# Shaping an antibody Fv against a bacterial Rrf2 regulator

The starting design is an antibody Fv whose light chain (LC) lies along a helix of the target, a bacterial Rrf2 family transcriptional regulator, while its heavy chain (HC) holds a neighbouring loop. All structures and binding outcomes here are computed predictions, not measurements.

Target: MLSKKTKYAFQALIYLNKNRDQSPILISTIASSTNISKKFLENILLDLKKAGILGSKMGKGGGYFLMKDPENIPMASVIRLFSGPIALVPCVSINYYERCSDCADEETCKLHDVMLDVRDQSLRILEGKTLADLC

Starting design: VH: QVQLQQSGAELVKPGASVKISCKASGVTSNYYWINWVKQRPGKGLEWIGQIYPENGHTNYNGKFKGKATLTADKSSSTAYMQLSSLSSEDSAVYFCARNPDSESYGLGKYWGQGTSVTVSS VL: DIQMTQTTSSLSASLGDRVTISCRASQDVKYVVNWYQQKPDGTVKLLIYYTDLRVSGVPSRFSGSGSGTDYSLTISNLEQEDIATYFCQQARRRPYTFGGGTKLEIK

Computed backbone of the complex, before any changes:
């Protein structure tokens, strides 16, 4: 399930993309336009900046702006940043692999096979859809 | 930028063993599979297996079970492949491949330069 | 094991051409097909993953398509640097397997 932080991150990114001509955009403007508390938004925007998705400018005329073209911001990258791995069970996780304690043999486990397919179909969609597709 | 540097070419006798290294730079985690691929002259590519350095878990192509042994050293960001009981069929170029942190592209976006192994009598 | 077949082992084309390289799987691979380029000096790089997703930095003249058991790589507006051998690869199920490769040459 997507975290609240992830949903708000997408809302902020959509706003920034739709209003690129007005960048940099003050956090107060983003907060009022997205109806997200400024305090919560500060944390989200900082994490997006640390990840290289956003930049910021201090002082007069400052604010936040996209560092990447929207077609180069896959949904999967934002989801991994705030919600963690895109996998329903650890034994199909790419980034946080763990052998399932309930599975004696991964290679013959039918649940593992189904969950691999779920992961790959989900990743194909989430890697293929970008911020540009959400606006 | 991720870079994979493999150890140099090996000339070995039949029946011997060889250990190939694959050192990664430009990465910060051990949470990605490292894949190994074989290419014989005039032949295609064959997947040998993969290792997850964080916990040492491996998956092997059944054709290479007993032939290849994959290990990793987390502290040096280096993966290893040992090939045992070498024969002429093992003469090939061997590649390692890996993704950057936070991304998942096929067997790997970044490939090592390849290590040539020649088995001669 | 899933067999991947590239029936064309060698393909000749002129600069500026549009070429299509085909790949067939022995069973449904559910879009989990990747394409690799191997240059004459032996270097390998990933071009396309999940059938049609281009790796960051790969020129837009490379595109992938397909479904089920039939997949293809298309190179539009062929350039000299595209002279290479191209391999398809399925990653739906271990062991991961490659096609035999298609060598692209200049006429």
């Amino acid at each position: 399930m997507l975290s609240k932080k992830t949903k708000y991150a997408f809302q902020a990114l959509i706003y920034l993309n739709k209003n690129r001509d007005q960048s940099p955009i003050l956090i107060s403007t983003i907060a009022s336009s997205t109806n997200i508390s400024k305090k919560f938004l500060e944390n989200i925007l900082l994490d997006l900046k640390k990840a290289g998705i956003l930049g910021s400018k201090m002082g007069k005329g400052g604010g936040y702006f996209l560092m990447k073209d929207p077609e180069n911001i896959p949904m999967a990258s934002v989801i991994r940043l705030f919600s963690g791995p895109i996998a329903l069970v650890p034994c199909v996780s790419i980034n946080y692999y763990e052998r399932c304690s309930d599975c004696a043999d991964e290679e013959t486990c039918k649940l593992h096979d189904v969950m691999l397919d779920v992961r790959d179909q989900s990743l194909r969609i989430l890697e293929g859809k970008t911020l540009a597709d959400l606006c | 930028q991720v870079q994979l540097q493999q150890s140099g070419a090996e000339l070995v006798k039949p029946g011997a063993s060889v250990k190939i290294s694959c050192k990664a730079s430009g990465v910060t985690s051990n949470y990605y599979w490292i894949n190994w691929v074989k290419q014989r002259p005039g032949k295609g590519l064959e997947w040998i297996g993969q290792i997850y350095p964080e916990n040492g878990h491996t998956n092997y192509n059944g054709k290479f079970k007993g032939k290849a042994t994959l290990t990793a050293d987390k502290s040096s960001s280096t993966a290893y492949m040992q090939l045992s009981s070498l024969s002429s069929e093992d003469s090939a170029v061997y590649f390692c491949a890996r993704n950057p942190d936070s991304e998942s592209y096929g067997l790997g976006k970044y490939w090592g330069q390849g290590t040539s192994v020649t088995v001669s009598s | 094991d899933i067999q991947m077949t590239q029936t064309t082992s060698s393909l000749s084309a002129s600069l500026g051409d549009r070429v299509t390289i085909s790949c067939r799987a022995s069973q449904d691979v559910k879009y989990v097909v990747n394409w690799y380029q191997q240059k004459p000096d032996g270097t390998v790089k990933l071009l396309i993953y999940y059938t049609d997703l281009r790796v960051s930095g790969v020129p837009s003249r490379f595109s992938g398509s397909g479904s089920g058991t039939d997949y293809s790589l298309t190179i539009s507006n062929l350039e000299q640097e595209d002279i290479a051998t191209y391999f398809c690869q399925q990653a739906r199920r271990r062991p991961y397997t490659f096609g035999g490769g298609t060598k692209l040459e200049i006429k």

Numbering is sequential along each chain, and residues without HC or LC belong to the target. On the helix, LC Arg92 and LC Arg93 pair with Asp117, LC Tyr50 hydrogen-bonds to Asp120, and LC Asp52 pairs with Arg124. On the loop, HC Trp33, HC Tyr52 and HC His57 gather around Tyr97. Each trial is compared with the baseline, the best design so far.

## Trial 1

Is HC W33K deleterious to binding? Yes, severely so in the prediction. HC Trp33 rests against Tyr97, whereas lysine only grazes Ile94. The pose shifts, and HC Tyr52 loses its hydrogen bonds to the loop backbone. A flexible, charged side chain is probably a poor substitute for the ring.

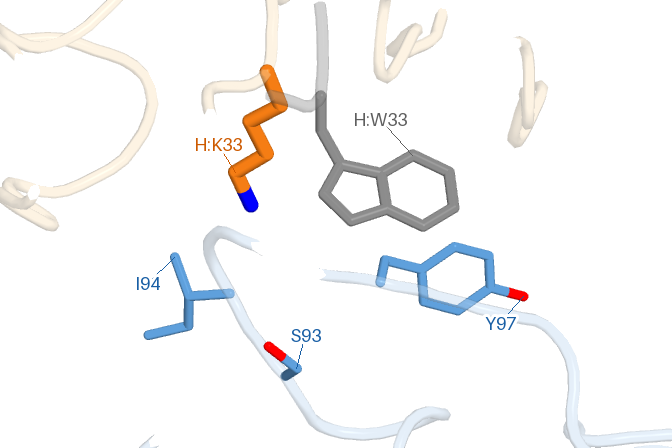
HC W33K beside Ile94 and Tyr97, with the old side chain gray, the new one orange and target residues blue. Each close-up shows one of several predicted models, with close polar atoms joined by dashes; some don't hold up in repeat predictions, and the text doesn't count them.

## Trial 2

Do HC S102A, HC S104T, LC Y31P and LC R92K strengthen binding? No, predicted binding gets weaker. HC Thr104 gains a hydrogen bond to Arg80 and LC Pro31 lies against the helix, but LC Lys92 drops the salt bridge to Asp117. Backbone hydrogen bonds from the LC to Gln121 and Arg124 also disappear, and these losses may outweigh the gains.

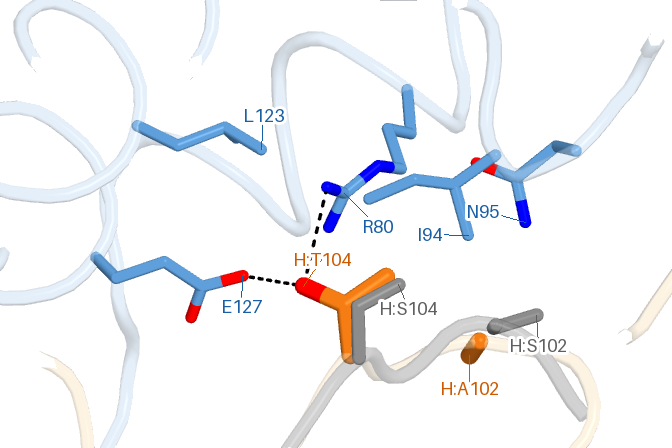
HC S104T and HC S102A near Arg80, Ile94 and Asn95.

## Trial 3

With HC Y52K, HC H57Y, LC Y50L and LC L53I, does binding go down? Yes, it is predicted to drop sharply, and no reliable pose emerges. HC Tyr52 and HC His57 normally hold Tyr97, while LC Tyr50 holds Asp120. Disturbing loop and helix contacts together may be too much, though no single mutation can be blamed.

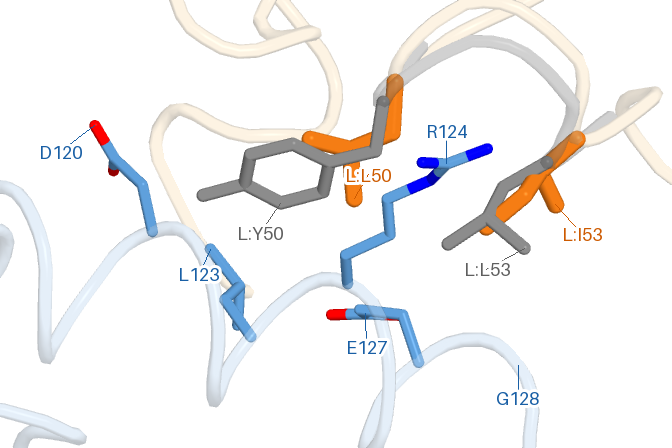
LC Y50L and LC L53I near Asp120, Arg124 and Glu127.

## Trial 4

Is HC Y32F harmful to binding? Yes, the predicted loss is large, and the pose becomes uncertain. Only a hydroxyl is removed, from a residue that merely brushes Asn95, so the target contacts do not explain this result.

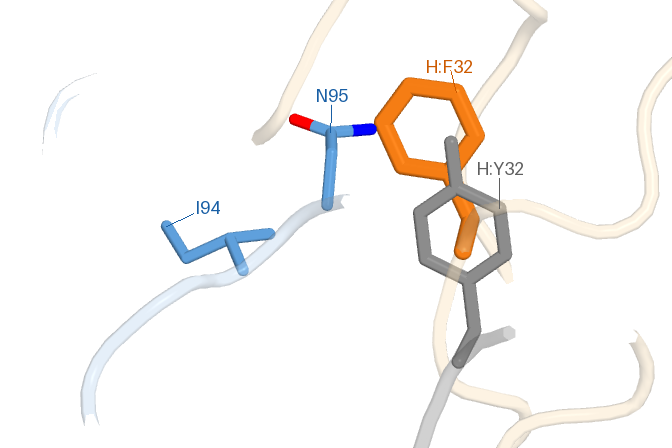
HC Y32F beside Ile94 and Asn95.

## Trial 5

Does HC Y105P strengthen binding? Yes, predicted binding improves, and this becomes the baseline. The tyrosine has no consistent target contact, and proline only skims Ile94, Arg119 and Asp120. Elsewhere, HC Trp33 gains packing and a hydrogen bond with Ile94, and HC Glu103 settles against Arg80, although HC Tyr52 loses its bond to Tyr96. Proline restricts the backbone and may shape CDR-H3 to seat its neighbours better.

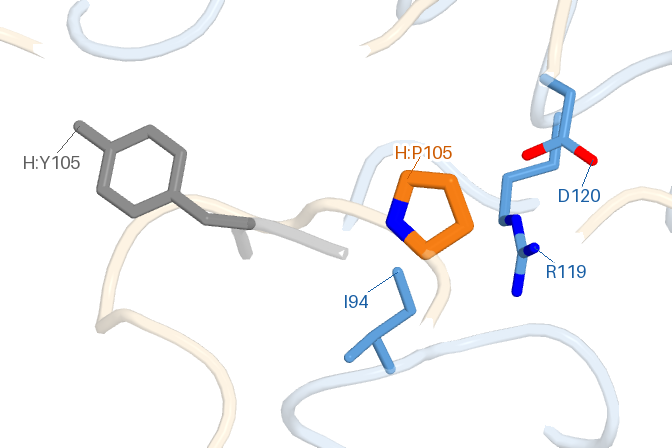
HC Y105P near Ile94, Arg119 and Asp120, with the old binder laid onto the new pose.

## Trial 6

If LC Y31F is introduced, does binding go down? No, it holds about steady in the model, and the baseline stays. Either ring lies against Arg124, suggesting that the hydroxyl adds little.

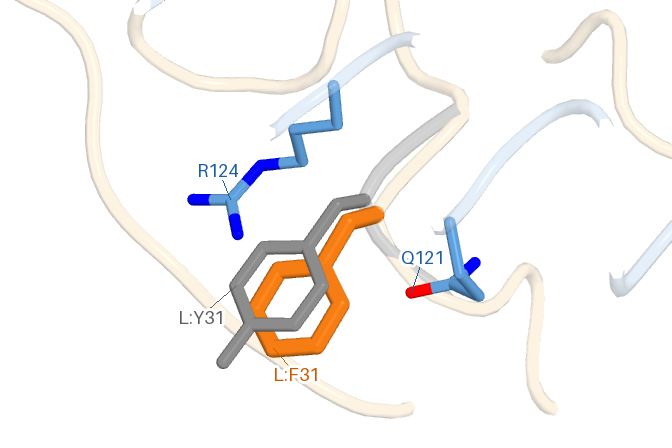
LC Y31F beside Gln121 and Arg124.

## Trial 7

Are HC E103G, LC V32T, LC D52I and LC R94L deleterious? Yes, predicted binding is far weaker, with no dependable pose. Hydrophobic replacements cannot make the salt bridges from LC Asp52 to Arg124 or LC Arg94 to Glu106. Glycine also removes the HC Glu103 side chain that lies against Arg80 and Leu123. Any of these losses could contribute.

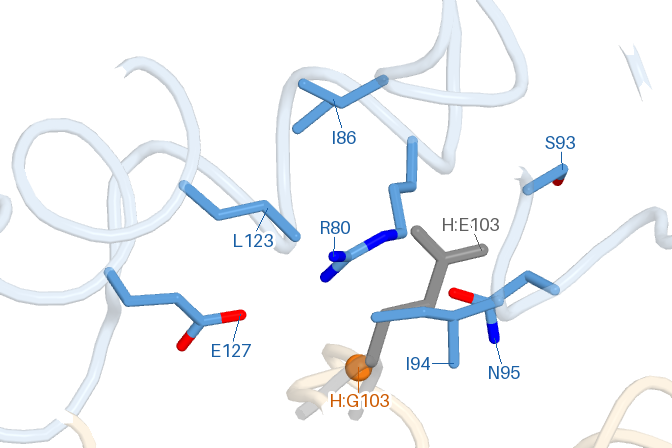
HC E103G near Arg80, Ile94, Asn95 and Leu123.

## Trial 8

Do HC W33V, HC S102T, HC S104I and LC R92K strengthen binding? Yes, the model has it stronger, and all are carried forward. The smaller HC Val33 gives up the packing against Tyr97, and LC Lys92 loses the Asp117 salt bridge. In exchange, the backbones of HC Thr102 and HC Pro100 hydrogen-bond to Asn95, and HC Asn55 bonds to the Tyr97 backbone. This rearranged grip on the loop plausibly explains the gain, which belongs to the whole set.

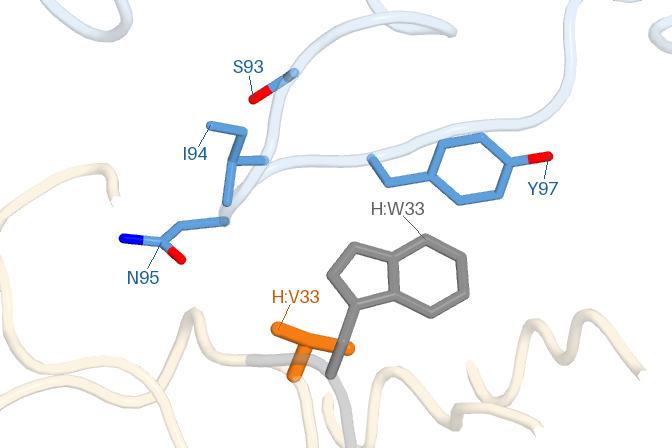
HC W33V beside Ile94, Asn95 and Tyr97.

## Trial 9

With HC V33L, HC I104L, LC Y50K and LC R93Y, does binding fall? Yes, steeply in the prediction, leaving no trustworthy pose. Tyrosine cannot reproduce the salt bridges of LC Arg93 to Asp113 and Asp117, and lysine lacks the ring that LC Tyr50 lays on the helix. These seem likelier causes than the conservative HC mutations, but neither is isolated.

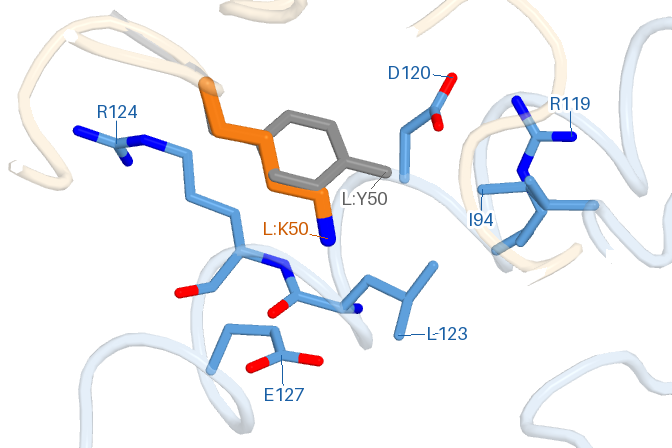
LC Y50K near Asp120, Leu123 and Arg124, with the variant laid onto the earlier design's pose.

## Trial 10

Are HC Y31R, HC I104T, HC P105E and LC K30N deleterious? Yes, the computed loss is large. HC Thr104 gains hydrogen bonds to Arg80 and Glu127, but LC Asn30 loses the lysine's salt bridge to Asp117, and HC Glu105 finds no stable partner. HC Pro100 also releases Asn95, consistent with CDR-H3 loosening without HC Pro105.

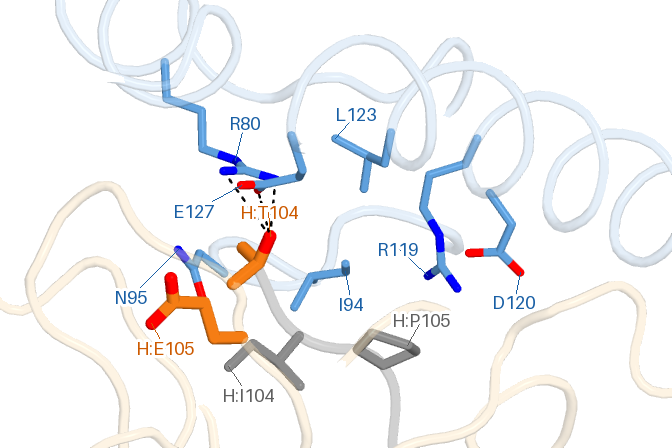
HC I104T and HC P105E near Arg80, Ile94, Asp120 and Glu127.

## Trial 11

Do HC V33E, HC Y52F, HC N59L and LC Y50G strengthen binding? No, modelled binding gets far weaker, and the pose is unresolved. Glycine removes the LC ring covering Asp120, Leu123 and Arg124, while HC Phe52 lacks the hydroxyl that bonds to the Ile94 backbone. A charge at HC position 33 may add to the cost.

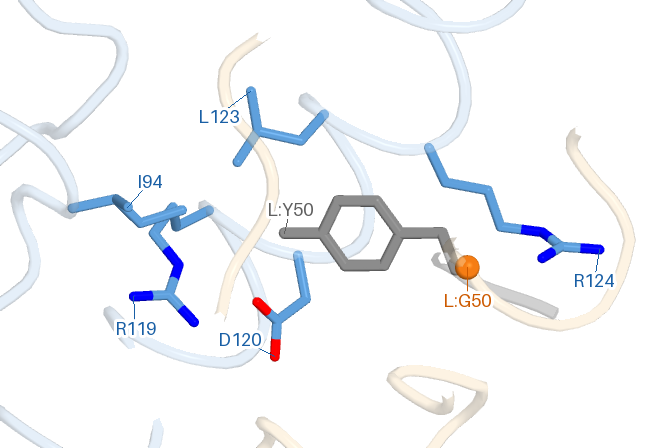
LC Y50G beside Asp120, Leu123 and Arg124.

## Trial 12

If HC Y31N, HC P100G and LC L53I are introduced, does binding go down? No, it is predicted to go up, giving a new baseline. HC Asn31 and HC Gly100 touch the loop less than their predecessors, and LC Ile53 keeps the leucine's contacts. However, HC Tyr32 now lies against Asn95 and Tyr96, and HC Val33 bonds to Asn95 backbone to backbone. Smaller residues may let the loop nestle closer, offsetting the lost salt bridge from LC Arg94 to Glu106.

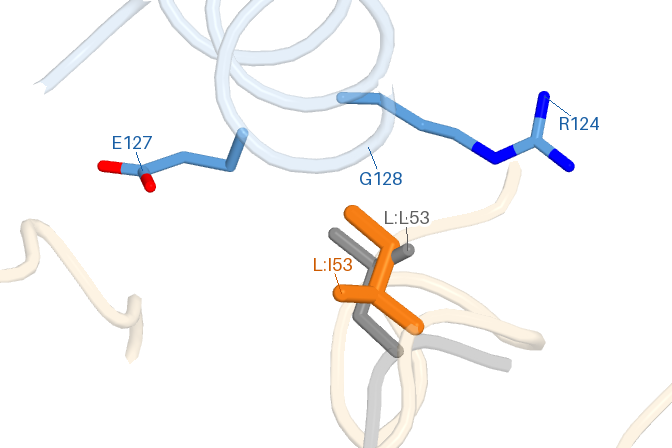
LC L53I beside Arg124, Glu127 and Gly128.

## Trial 13

Is LC Y31F deleterious on this baseline? No, it is again predicted to be roughly neutral and is not kept. Phenylalanine preserves the contact with Arg124, which apparently needs no hydroxyl.

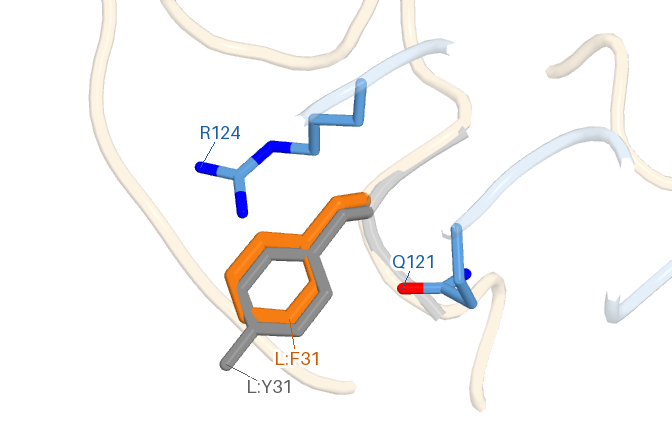
LC Y31F next to Gln121 and Arg124.

## Trial 14

Do HC Y52T, HC N55K, HC H57G and LC Y50F strengthen binding? No, it weakens in the model. LC Phe50 keeps the helix packing but loses the hydrogen bond to Asp120. HC Thr52 retains only Tyr97, HC Lys55 trades its bond with Tyr97 for contact with Glu98, and HC Gly57 loses touch. Both grips appear thinner, despite some new contacts nearby.

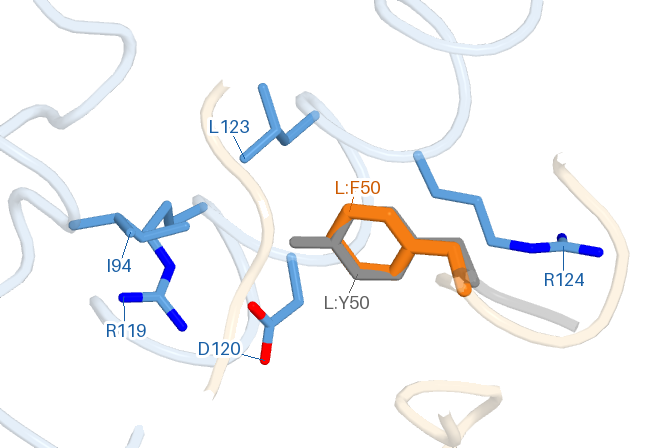
LC Y50F beside Asp120, Leu123 and Arg124.

## Trial 15

With HC T102E, LC V32K and LC Y50I, does binding drop? Yes, by a large predicted margin. LC Lys32 forms salt bridges with Asp117 and Asp120, and the HC Glu102 backbone bonds to Asn95. Yet LC Ile50 loses Asp120 and Leu123, and LC Ile53 leaves Glu127. New charge pairs seemingly cannot make up for a poorer fit along the helix.

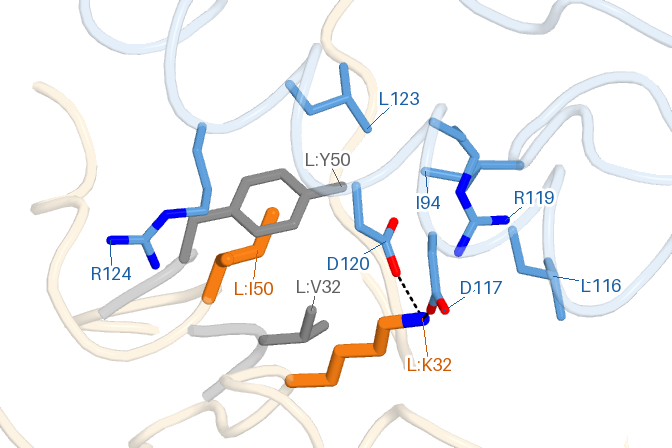
LC Y50I and LC V32K near Asp117, Asp120, Leu123 and Arg124.

## Trial 16

Are HC N30D, HC Y32F, HC P105G and LC I53P harmful? Yes, predicted binding is far worse. HC Phe32 loses Tyr96, HC Gly105 only grazes Ile94, and LC Pro53 keeps just Gly128. The backbone bond from HC Val33 to Asn95 also goes. Salt bridges regained by LC Lys92 and LC Arg94 do not rescue the design, again suggesting that close fit matters more.

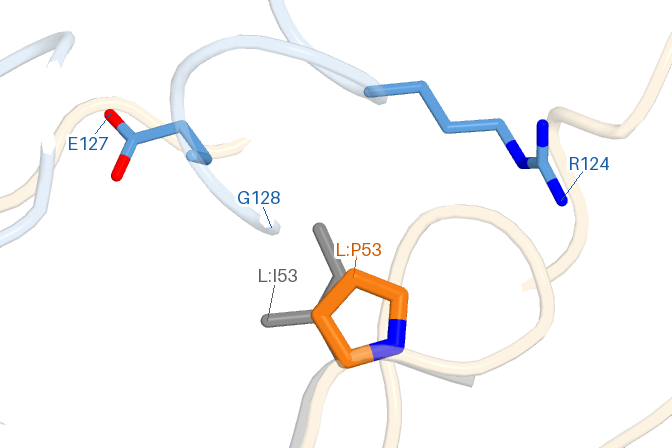
LC I53P beside Arg124, Glu127 and Gly128.

## Trial 17

Do HC V33W, HC G100P, HC T102S and LC I53L, all returns to starting residues, strengthen binding? No, predicted binding gets weaker. HC Trp33 regains Ile94 and Tyr97 but loses the backbone bond to Asn95. HC Tyr32 leaves Tyr96, and HC Tyr52 switches backbone partners. The bulky ring may favor the earlier loop arrangement, though its effect is not isolated.

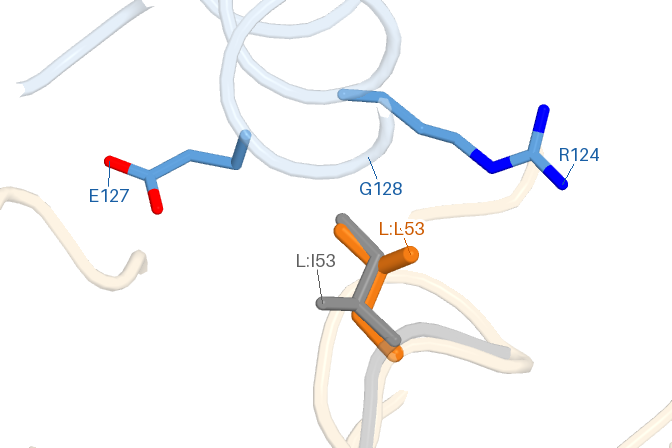
LC I53L beside Arg124, Glu127 and Gly128.

## What this target wants

The best design comes from trial 12 and is predicted to bind far better than the start, with a confidently modelled interface. It carries HC Y31N, W33V, P100G, S102T, S104I and Y105P, plus LC L53I and R92K.

Final design: VH: QVQLQQSGAELVKPGASVKISCKASGVTSNNYVINWVKQRPGKGLEWIGQIYPENGHTNYNGKFKGKATLTADKSSSTAYMQLSSLSSEDSAVYFCARNGDTEIPGLGKYWGQGTSVTVSS VL: DIQMTQTTSSLSASLGDRVTISCRASQDVKYVVNWYQQKPDGTVKLLIYYTDIRVSGVPSRFSGSGSGTDYSLTISNLEQEDIATYFCQQAKRRPYTFGGGTKLEIK

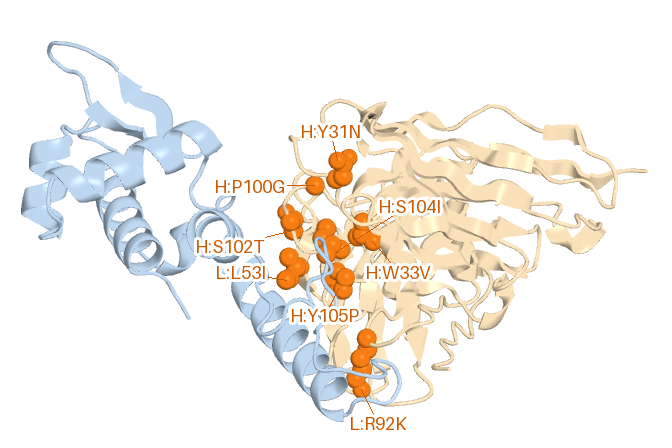
The final complex, with the target pale blue, the binder pale orange and side chains that differ from the start as orange spheres.

Along the helix, the predictions favor complementary charges: LC Lys30 and LC Arg93 at the Asp113–Asp117 patch, and LC Asp52 opposite Arg124. LC Tyr50 supplies both a ring for packing and a hydroxyl for Asp120. Every variant replacing it fares worse, though always alongside other mutations. LC position 31 accepts tyrosine or phenylalanine, and LC position 53 suits a branched hydrophobic residue.

At the Ile94–Tyr97 loop, the predictions favor HC Tyr32 and HC Tyr52, hydrogen bonds to the target backbone, and a combination of compact residues at HC positions 31, 33 and 100. Proline suits HC position 105, with HC Glu103 nearby pairing with Arg80. They argue against a charge at HC position 33, removing the HC Tyr32 hydroxyl, and trading close packing for extra salt bridges.